# Antibody changes at the surface of an archaeal DsrE protein

The surface this antibody covers is a patch of helices, loops and a short strand, where many acidic side chains surround an exposed tyrosine and phenylalanine. It belongs to a DsrE family protein from unclassified Candidatus Bathyarchaeota.

Target sequence: MEKNILVIIKSSPVTNLNYYEALRTAAGLWDHMVTVLWIGKGVHGAVDNIDKSLTDRFLTDLPELDIDLFVETESLFSSGFDEEDLIESVELADSYKVLELIGEAEVTLVY

Starting antibody Fv: VH: QVQLKESGPGLVAPSQSLSITCTVSGFSLEDSRFNWIRQPPGKGLEWLGMIFKEPITIYNSALKSRLSITKDNSKSQVFLKMNSLQTDDTARYYCAREEPGSKVPSDTYYWGQGTLVTVSA VL: DIQMTQTTSSLSASLGDRVTISCRASHDITVSLNWYQQKPDGTLKLLIYYTKYLESGVPSRFSGSGSGTDYSLTISNLEQEDVATYFCQQRHTPTVTFGGGTKLEIK

Computed backbone of the complex, before any changes:
Amino acid sequence: MEKNILVIIKSSPVTNLNYYEALRTAAGLWDHMVTVLWIGKGVHGAVDNIDKSLTDRFLTDLPELDIDLFVETESLFSSGFDEEDLIESVELADSYKVLELIGEAEVTLVY
Amino acid sequence: QVQLKESGPGLVAPSQSLSITCTVSGFSLEDSRFNWIRQPPGKGLEWLGMIFKEPITIYNSALKSRLSITKDNSKSQVFLKMNSLQTDDTARYYCAREEPGSKVPSDTYYWGQGTLVTVSA
Amino acid sequence: DIQMTQTTSSLSASLGDRVTISCRASHDITVSLNWYQQKPDGTLKLLIYYTKYLESGVPSRFSGSGSGTDYSLTISNLEQEDVATYFCQQRHTPTVTFGGGTKLEIK
């Protein structure tokens, strides 16, 4: 049965285990309707300023699997980034979009 | 080209209900967010509420029990209803559209001109 | 809801002055603070979003700063066209609240 799955990434990429595992899990759930959302310290995984050699393939592949990628706008700006810093495939999600994503999710995974 | 036009009753007696219509042209309502905001004469701005793309509405907590925001996509109209009016509900009432899908956080309101509602016996 | 307080309701300054308008939130709003300008004719314009970013077309003499609960708008080199009422607005919560406004006049 196909489910709406929200994968939330809160962990900083510096620790790497949760960041990598979240993207691998999202890709592994391709037969569901998956959305990825970076919030908090996780936003560093959504910007184009760190070594992503372990995860670059996932970041390229996820949009091809119709997996939407979002970063929480408030978290992005509070970390000192703006939309110009984002990886191309990532979209902003304001508080209203986040409410929508949470409300639509049947399963929420937090990393 | 987006245009917003509020249409309201002008004068309303206390304890009655207010109904204001915002007529929108230049785009479909289904994917847009619409706000109602009021400003009493000589005073500041008060946000009343918002209706989302989905049937989600969010209201100013202090006014929630008196407010209803709805829309009719086929008529390109957004509606505000407020019950139990009192004289301190006298204000200019604005509808405002948030630009959907912007890269910049879209707090930019495209404002109607507003319609004055006076609550008086 | 989060209350937004602008303790200065009106302010007078001279052309060329540097003016600072303050805004305080009742709760931590991180950086989700916008500034609006309302001209005397009633027209409203977004100036600054997310504390410090200028909206397109806003002169660089406008700047914003703050975090948490304390925020400010600074206008350097004040000009006649800056006569307006300035409102802060928080968007941290889904419910939106505005400050009471600060009316700026030129002497």

Antibody residues are marked heavy or light, and all others are the target's. Numbering runs sequentially along each chain. All structures and binding outcomes here are computational estimates, and none has been measured.

At the start, heavy Arg33, Met50, Phe52 and Ile58 and light Pro94 surround target Tyr96, and heavy Arg33 forms a salt bridge with Asp94. The light chain also covers Glu74 and Phe77. Each variant is built from, and compared with, the best design so far, called the parent.

1. Light p.Val31Ala + light p.Tyr53Trp alters a valine resting on Phe77 and Ser78 and a tyrosine against Phe77 and Asp82. Predicted binding is much weaker. The antibody cannot be placed reliably, so disrupted packing around Phe77 is only a possible cause.

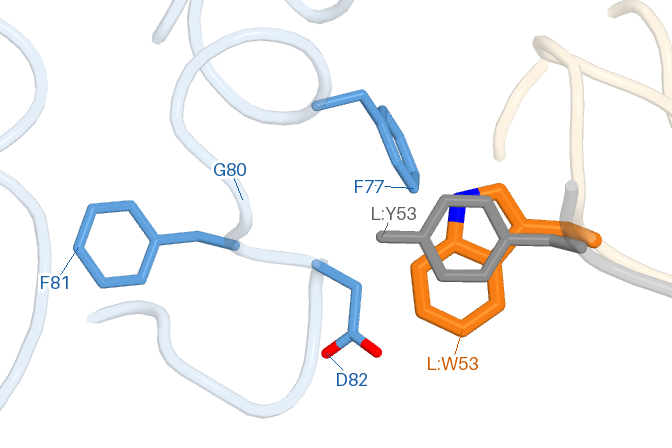
Light p.Tyr53Trp, overlaid on the parent's pose near target Phe77 and Asp82, with the old side chain gray, the new orange and target residues blue. The close-ups each come from a single predicted structure, whose polar contacts are dashed; the text counts only contacts that most of the models share.

2. Heavy p.Val104Thr + light p.Thr95Pro changes a valine grazing Glu83 and Leu92 and a threonine without lasting target contact. The modelled interface improves, making this the parent. Neither position gains contacts, but heavy Pro105 reaches Glu83, and light Arg91 packs against Tyr96, taking over a backbone hydrogen bond from light Pro94. The benefit may come from loop shape.

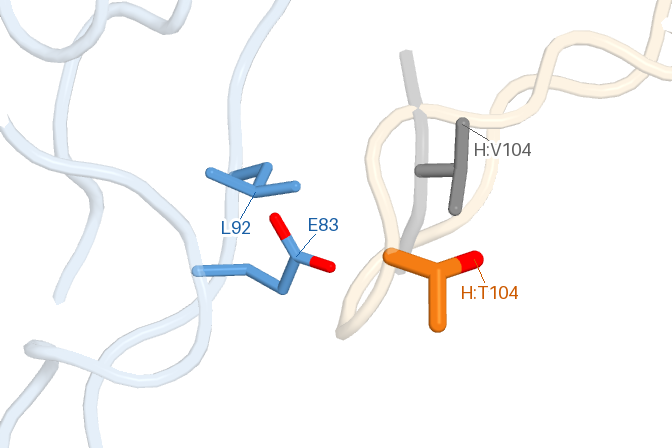
Heavy p.Val104Thr beside target Glu83 and Leu92.

3. Heavy p.Lys53Glu + heavy p.Ser102Ala replaces a lysine just reaching Glu100 and a serine that lies against Glu91 and pairs backbones with Leu92. The modelled interface deteriorates sharply, leaving no dependable pose. Repulsion between the new glutamate and this acidic surface is a plausible cause.

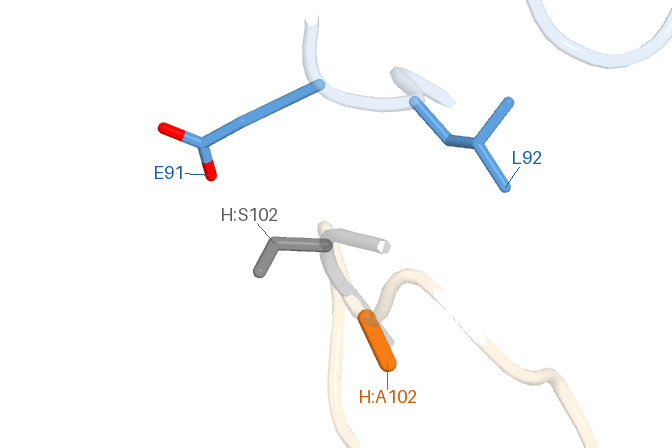
Heavy p.Ser102Ala beside target Glu91 and Leu92.

4. Heavy p.Glu54Lys + light p.Tyr53Leu swaps a glutamate close to Glu104 and the tyrosine on Phe77. Predicted binding is stronger, and both changes carry forward. The lysine forms a salt bridge with Glu104, while leucine keeps the Phe77 contact. Turning repulsion into attraction probably helps, though neither change is tested alone.

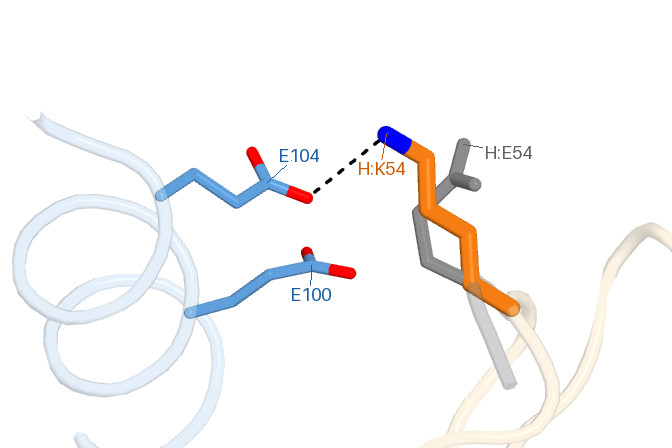
Heavy p.Glu54Lys with target Glu100 and Glu104.

5. Light p.Thr30Ser + light p.Arg91Glu changes a threonine against Glu74 and the arginine on Tyr96. The pair is predicted to diminish binding greatly. Both new residues retain packing, but the glutamate sits near Asp94, and the heavy chain loses links to Glu91, Leu92 and Glu104. Charge repulsion may unsettle the wider interface.

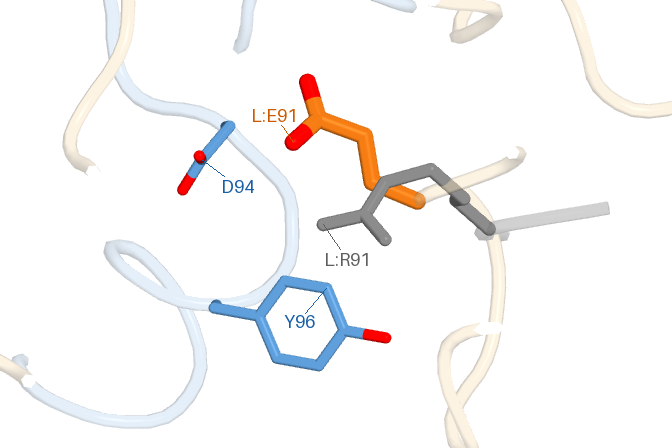
Light p.Arg91Glu with target Asp94 and Tyr96.

6. Heavy p.Pro105Arg + light p.Val96Arg replaces a proline nestled among Phe77, Glu83 and Leu92 and a valine brushing Tyr96. Predicted binding is far weaker, with no trustworthy placement. Despite their complementary charge, the arginines may be too bulky here.

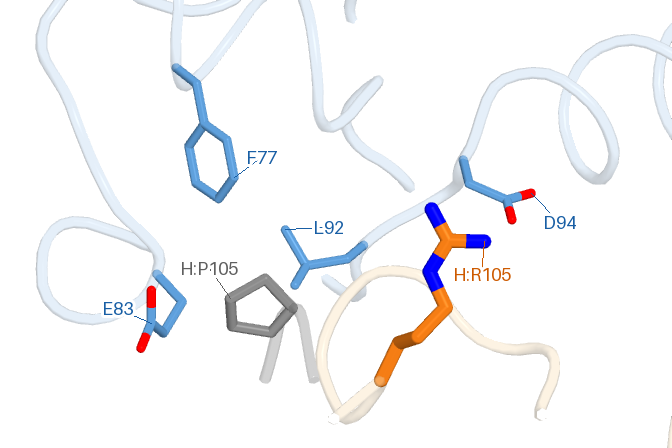
Heavy p.Pro105Arg, overlaid on the parent's pose near target Phe77, Glu83 and Leu92.

7. Light p.Ile29Tyr + light p.Arg91Glu alters an isoleucine skimming Glu74 and the arginine against Tyr96. The modelled interface deteriorates severely, and the pose is uncertain. Sharing a change with variant 5 casts suspicion on light Glu91, without isolating it.

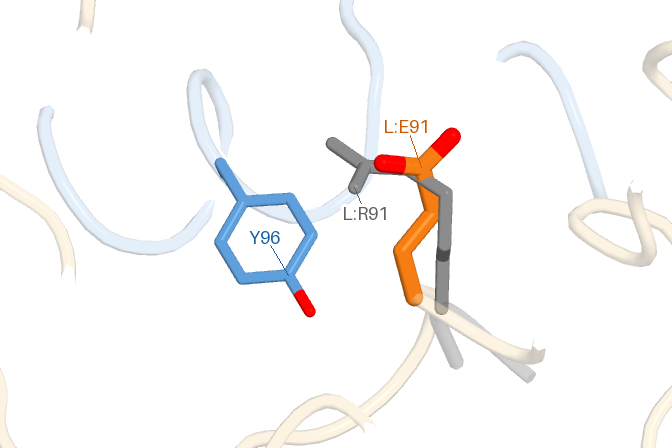
Light p.Arg91Glu, overlaid on the parent's pose near target Tyr96.

8. Light p.Thr30Ala + light p.His92Asp changes two partners of Glu74: the threonine packs against it and the histidine hydrogen-bonds to it. Predicted binding is much weaker. No reliable pose emerges, but an aspartate facing Glu74 would likely replace a hydrogen bond with repulsion.

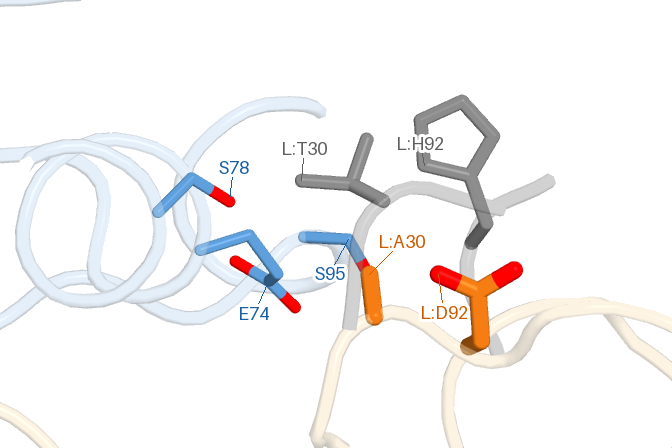
Light p.Thr30Ala + light p.His92Asp with target Glu74, Ser78 and Ser95.

9. Light p.Ser32Tyr + light p.His92Phe replaces both residues that hydrogen-bond to Glu74. The modelled interface deteriorates. The antibody sits differently, with both rings against His44 and the tyrosine also contacting Phe81 and Asn49. The original polar pair probably helps set its orientation.

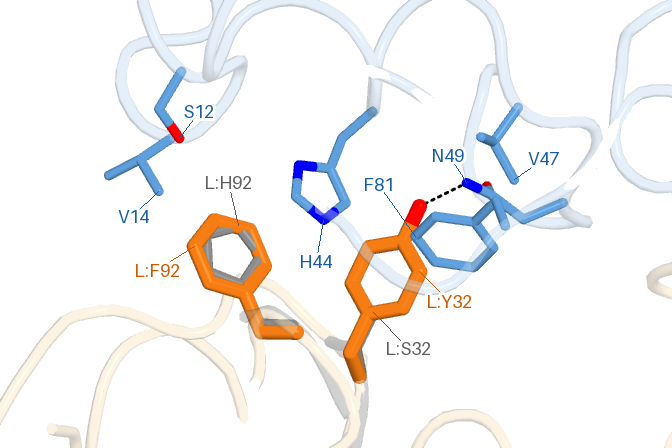
Light p.Ser32Tyr + light p.His92Phe near target His44, Asn49 and Phe81, with the parent overlaid on the variant's pose.

10. Heavy p.Ser102Lys + light p.Thr30Arg changes the serine along Glu91 and Leu92 and the threonine on Glu74. Predicted binding is about the same, so the parent stays. Lysine preserves the serine's contacts, while arginine adds salt bridges to Glu72 and Glu74 and a hydrogen bond to Ser75. The cost of immobilizing and dehydrating long side chains may offset these gains.

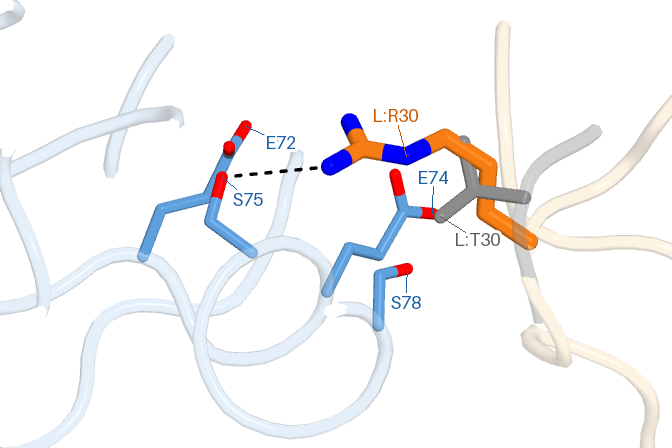
Light p.Thr30Arg with target Glu72, Glu74 and Ser75.

11. Heavy p.Arg33Lys + light p.Thr30Leu replaces the arginine spanning Asp94 and Tyr96 and the threonine beside Glu74. The combination is predicted to diminish binding sharply, and no convincing pose remains. Lysine keeps the charge but lacks arginine's flat, branched tip, which may matter here, although the leucine could also contribute.

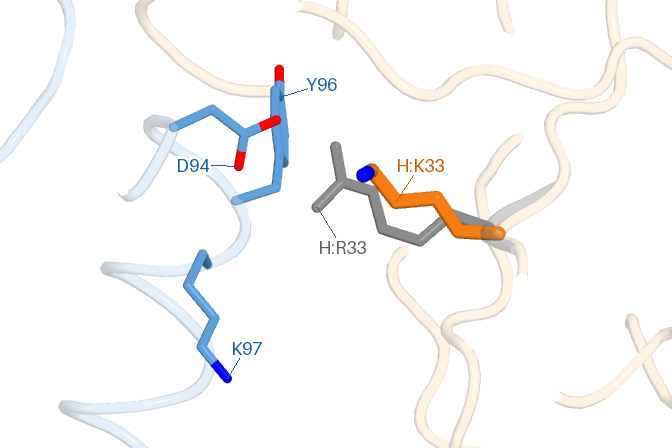
Heavy p.Arg33Lys, overlaid on the parent's pose near target Asp94 and Tyr96.

12. Heavy p.Thr104Asn + light p.Pro94Gly alters a threonine grazing Glu83 and Leu92 and a proline against Tyr96 and Leu99. Predicted binding is weaker. Asparagine packs against Leu92, but glycine offers only a backbone hydrogen bond to Tyr96. Heavy Ser102 lets go of the target strand, and heavy Pro105 leaves Phe77. Lost packing and looser loops may be responsible.

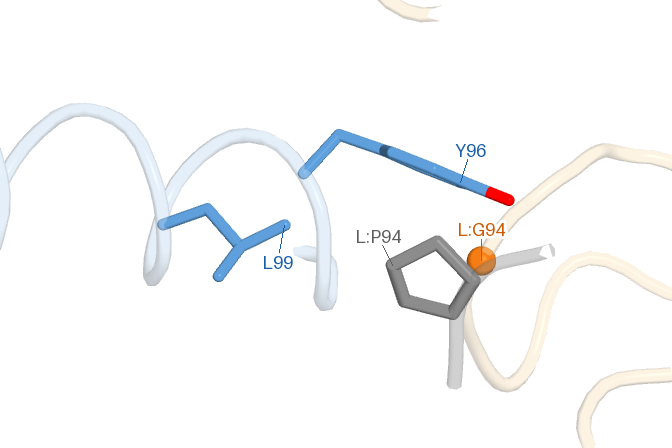
Light p.Pro94Gly with target Tyr96 and Leu99.

13. Light p.Leu53Arg + light p.Val96Ile changes the leucine on Phe77 and the valine just reaching Tyr96. The pair is predicted to boost binding and joins the parent. Arginine still lies against Phe77 and adds salt bridges to Asp82 and Glu83, while the slightly larger isoleucine packs against Tyr96. Either or both could explain the gain.

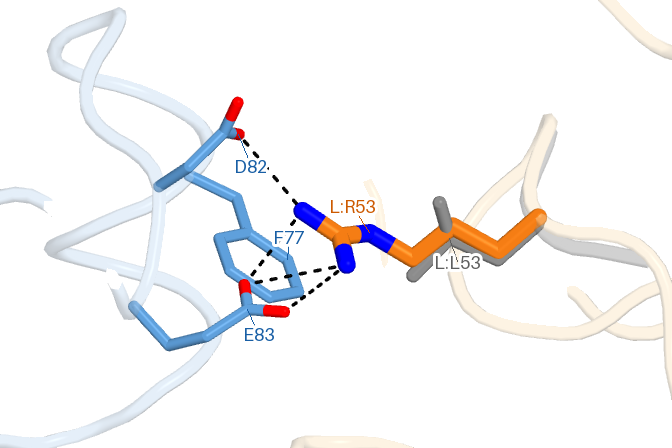
Light p.Leu53Arg with target Phe77, Asp82 and Glu83.

14. Heavy p.Ser102Ala + heavy p.Ser106Ala trims the serine along Glu91 and Leu92 and another with no consistent contact. The modelled interface holds steady, and the parent is kept. Heavy Ala102 retains the packing and backbone pairing, which suggests that heavy p.Lys53Glu is the damaging change in variant 3.

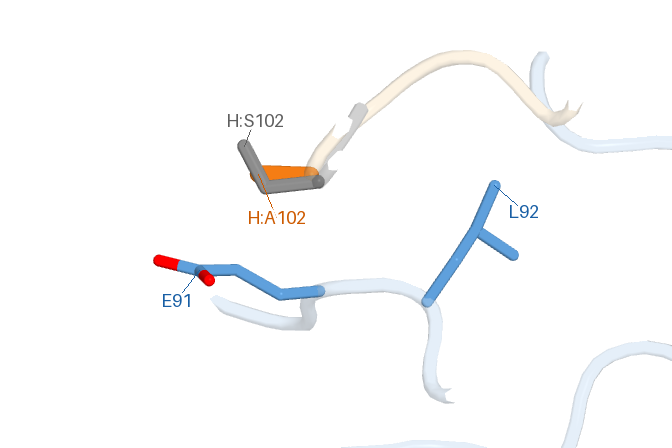
Heavy p.Ser102Ala with target Glu91 and Leu92.

15. Heavy p.Ile56Asp + heavy p.Ser102Ala changes an isoleucine without stable target contact and that same strand-pairing serine. Predicted binding is essentially unchanged, leaving the parent in place. The pairing with Leu92 persists, and the aspartate is probably tolerated because it does not engage the target.

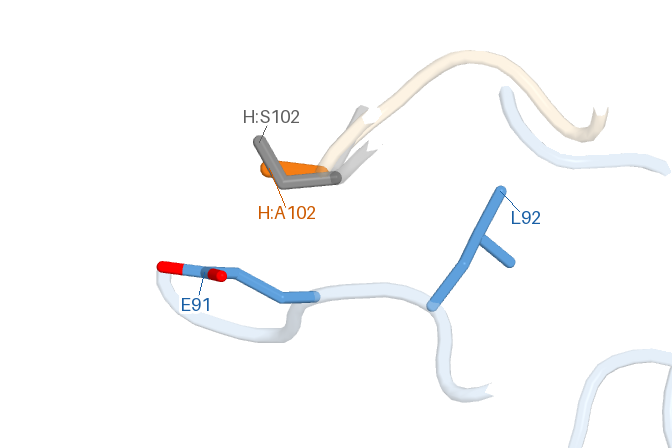
Heavy p.Ser102Ala next to target Glu91 and Leu92.

16. Heavy p.Phe52Leu + heavy p.Lys103Ser replaces a ring against Tyr96 and Glu100 and a lysine that hydrogen-bonds to the backbones of Glu88 and Val90. The modelled interface deteriorates. Leucine keeps only the Glu100 contact, and serine merely brushes Glu83 and Leu92. Both seem too short to do their predecessors' jobs.

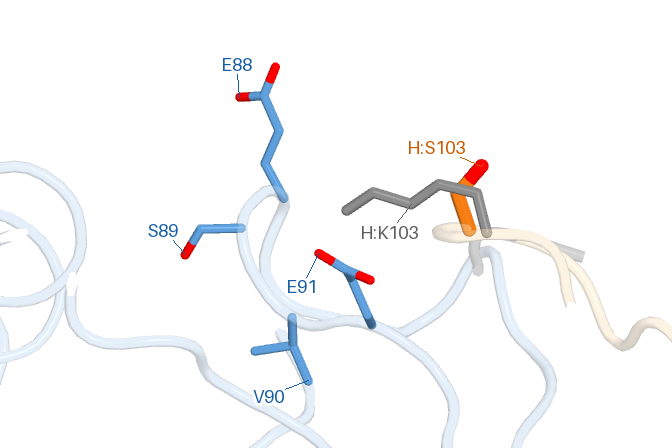
Heavy p.Lys103Ser with target Glu88 through Glu91.

17. Heavy p.Thr108Ile + light p.Thr93Ala changes two threonines, the first without steady contact and the second skimming Tyr96. Predicted binding stays about level, and neither change is kept. Their contacts remain marginal or absent, which may explain the tolerance, though light His92 gains a backbone hydrogen bond to Ser95.

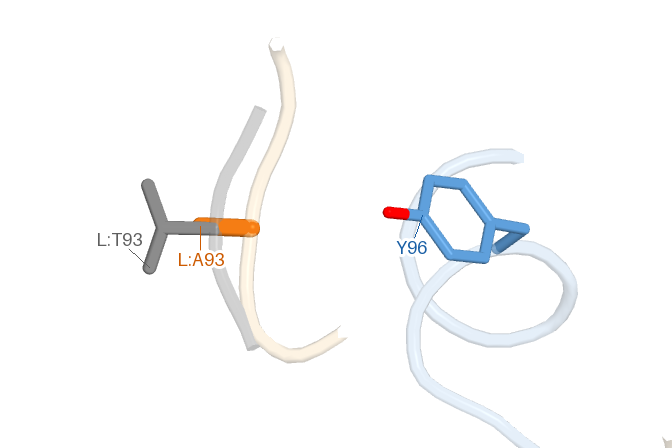
Light p.Thr93Ala beside target Tyr96.

18. Heavy p.Ser102Arg + light p.Ser32Glu replaces the serine paired with Leu92 and the serine hydrogen-bonded to Glu74. Predicted binding is weaker. The pose shifts: arginine pairs with Asp68, glutamate lands near Asp94, and the salt bridges to Asp94 and Glu104 disappear. Since heavy position 102 tolerates lysine, repulsion between light Glu32 and target Glu74 is the likelier trigger.

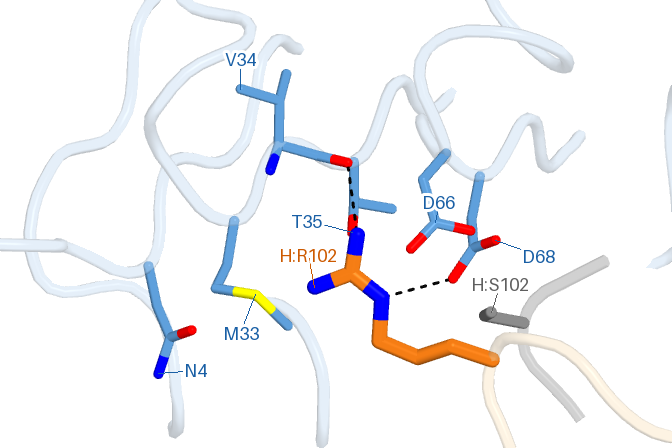
Heavy p.Ser102Arg near target Asp66 and Asp68, with the parent overlaid on the variant's pose.

The best design is variant 13, whose predicted binding is much stronger than the starting antibody's and whose interface is modelled with confidence. It carries heavy p.Glu54Lys + heavy p.Val104Thr + light p.Tyr53Arg + light p.Thr95Pro + light p.Val96Ile.

Final antibody Fv: VH: QVQLKESGPGLVAPSQSLSITCTVSGFSLEDSRFNWIRQPPGKGLEWLGMIFKKPITIYNSALKSRLSITKDNSKSQVFLKMNSLQTDDTARYYCAREEPGSKTPSDTYYWGQGTLVTVSA VL: DIQMTQTTSSLSASLGDRVTISCRASHDITVSLNWYQQKPDGTLKLLIYYTKRLESGVPSRFSGSGSGTDYSLTISNLEQEDVATYFCQQRHTPPITFGGGTKLEIK

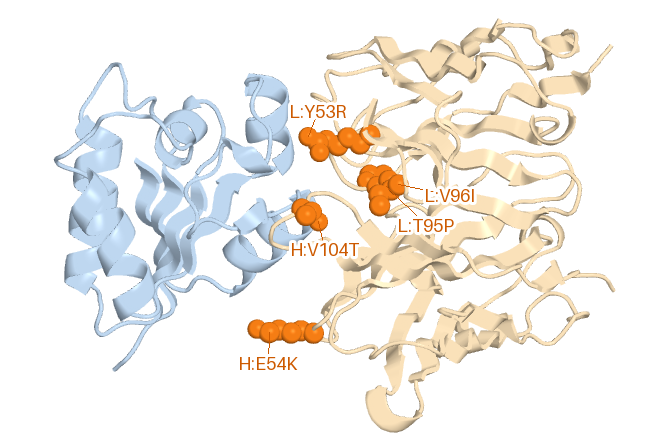
The final complex, with the target pale blue, the antibody pale orange and side chains that differ from the start as orange spheres.

The predictions favor a snug enclosure for target Tyr96, built from heavy Arg33, Met50, Phe52 and Ile58 and light Arg91, Pro94 and Ile96, while heavy Pro105 and light Tyr50 cover Phe77. They favor positive charges that reach particular acids: heavy Arg33 to Asp94, heavy Lys54 to Glu104, and light Arg53 to Asp82 and Glu83. Target Glu74 suits hydrogen-bond donors such as light Ser32 and His92. Heavy Lys103 supplies a long reach to the target backbone, whereas heavy position 102 bonds through its own backbone and accepts serine, alanine or lysine.

Because changes come in pairs, individual blame remains an inference. Still, the predictions argue against adding acids opposite the target's acids, shrinking the side chains around Tyr96, and putting bulky residues at heavy position 105 or light positions 32 and 92. Positive charge seems to help only where it fits, and even new salt bridges need not strengthen predicted binding.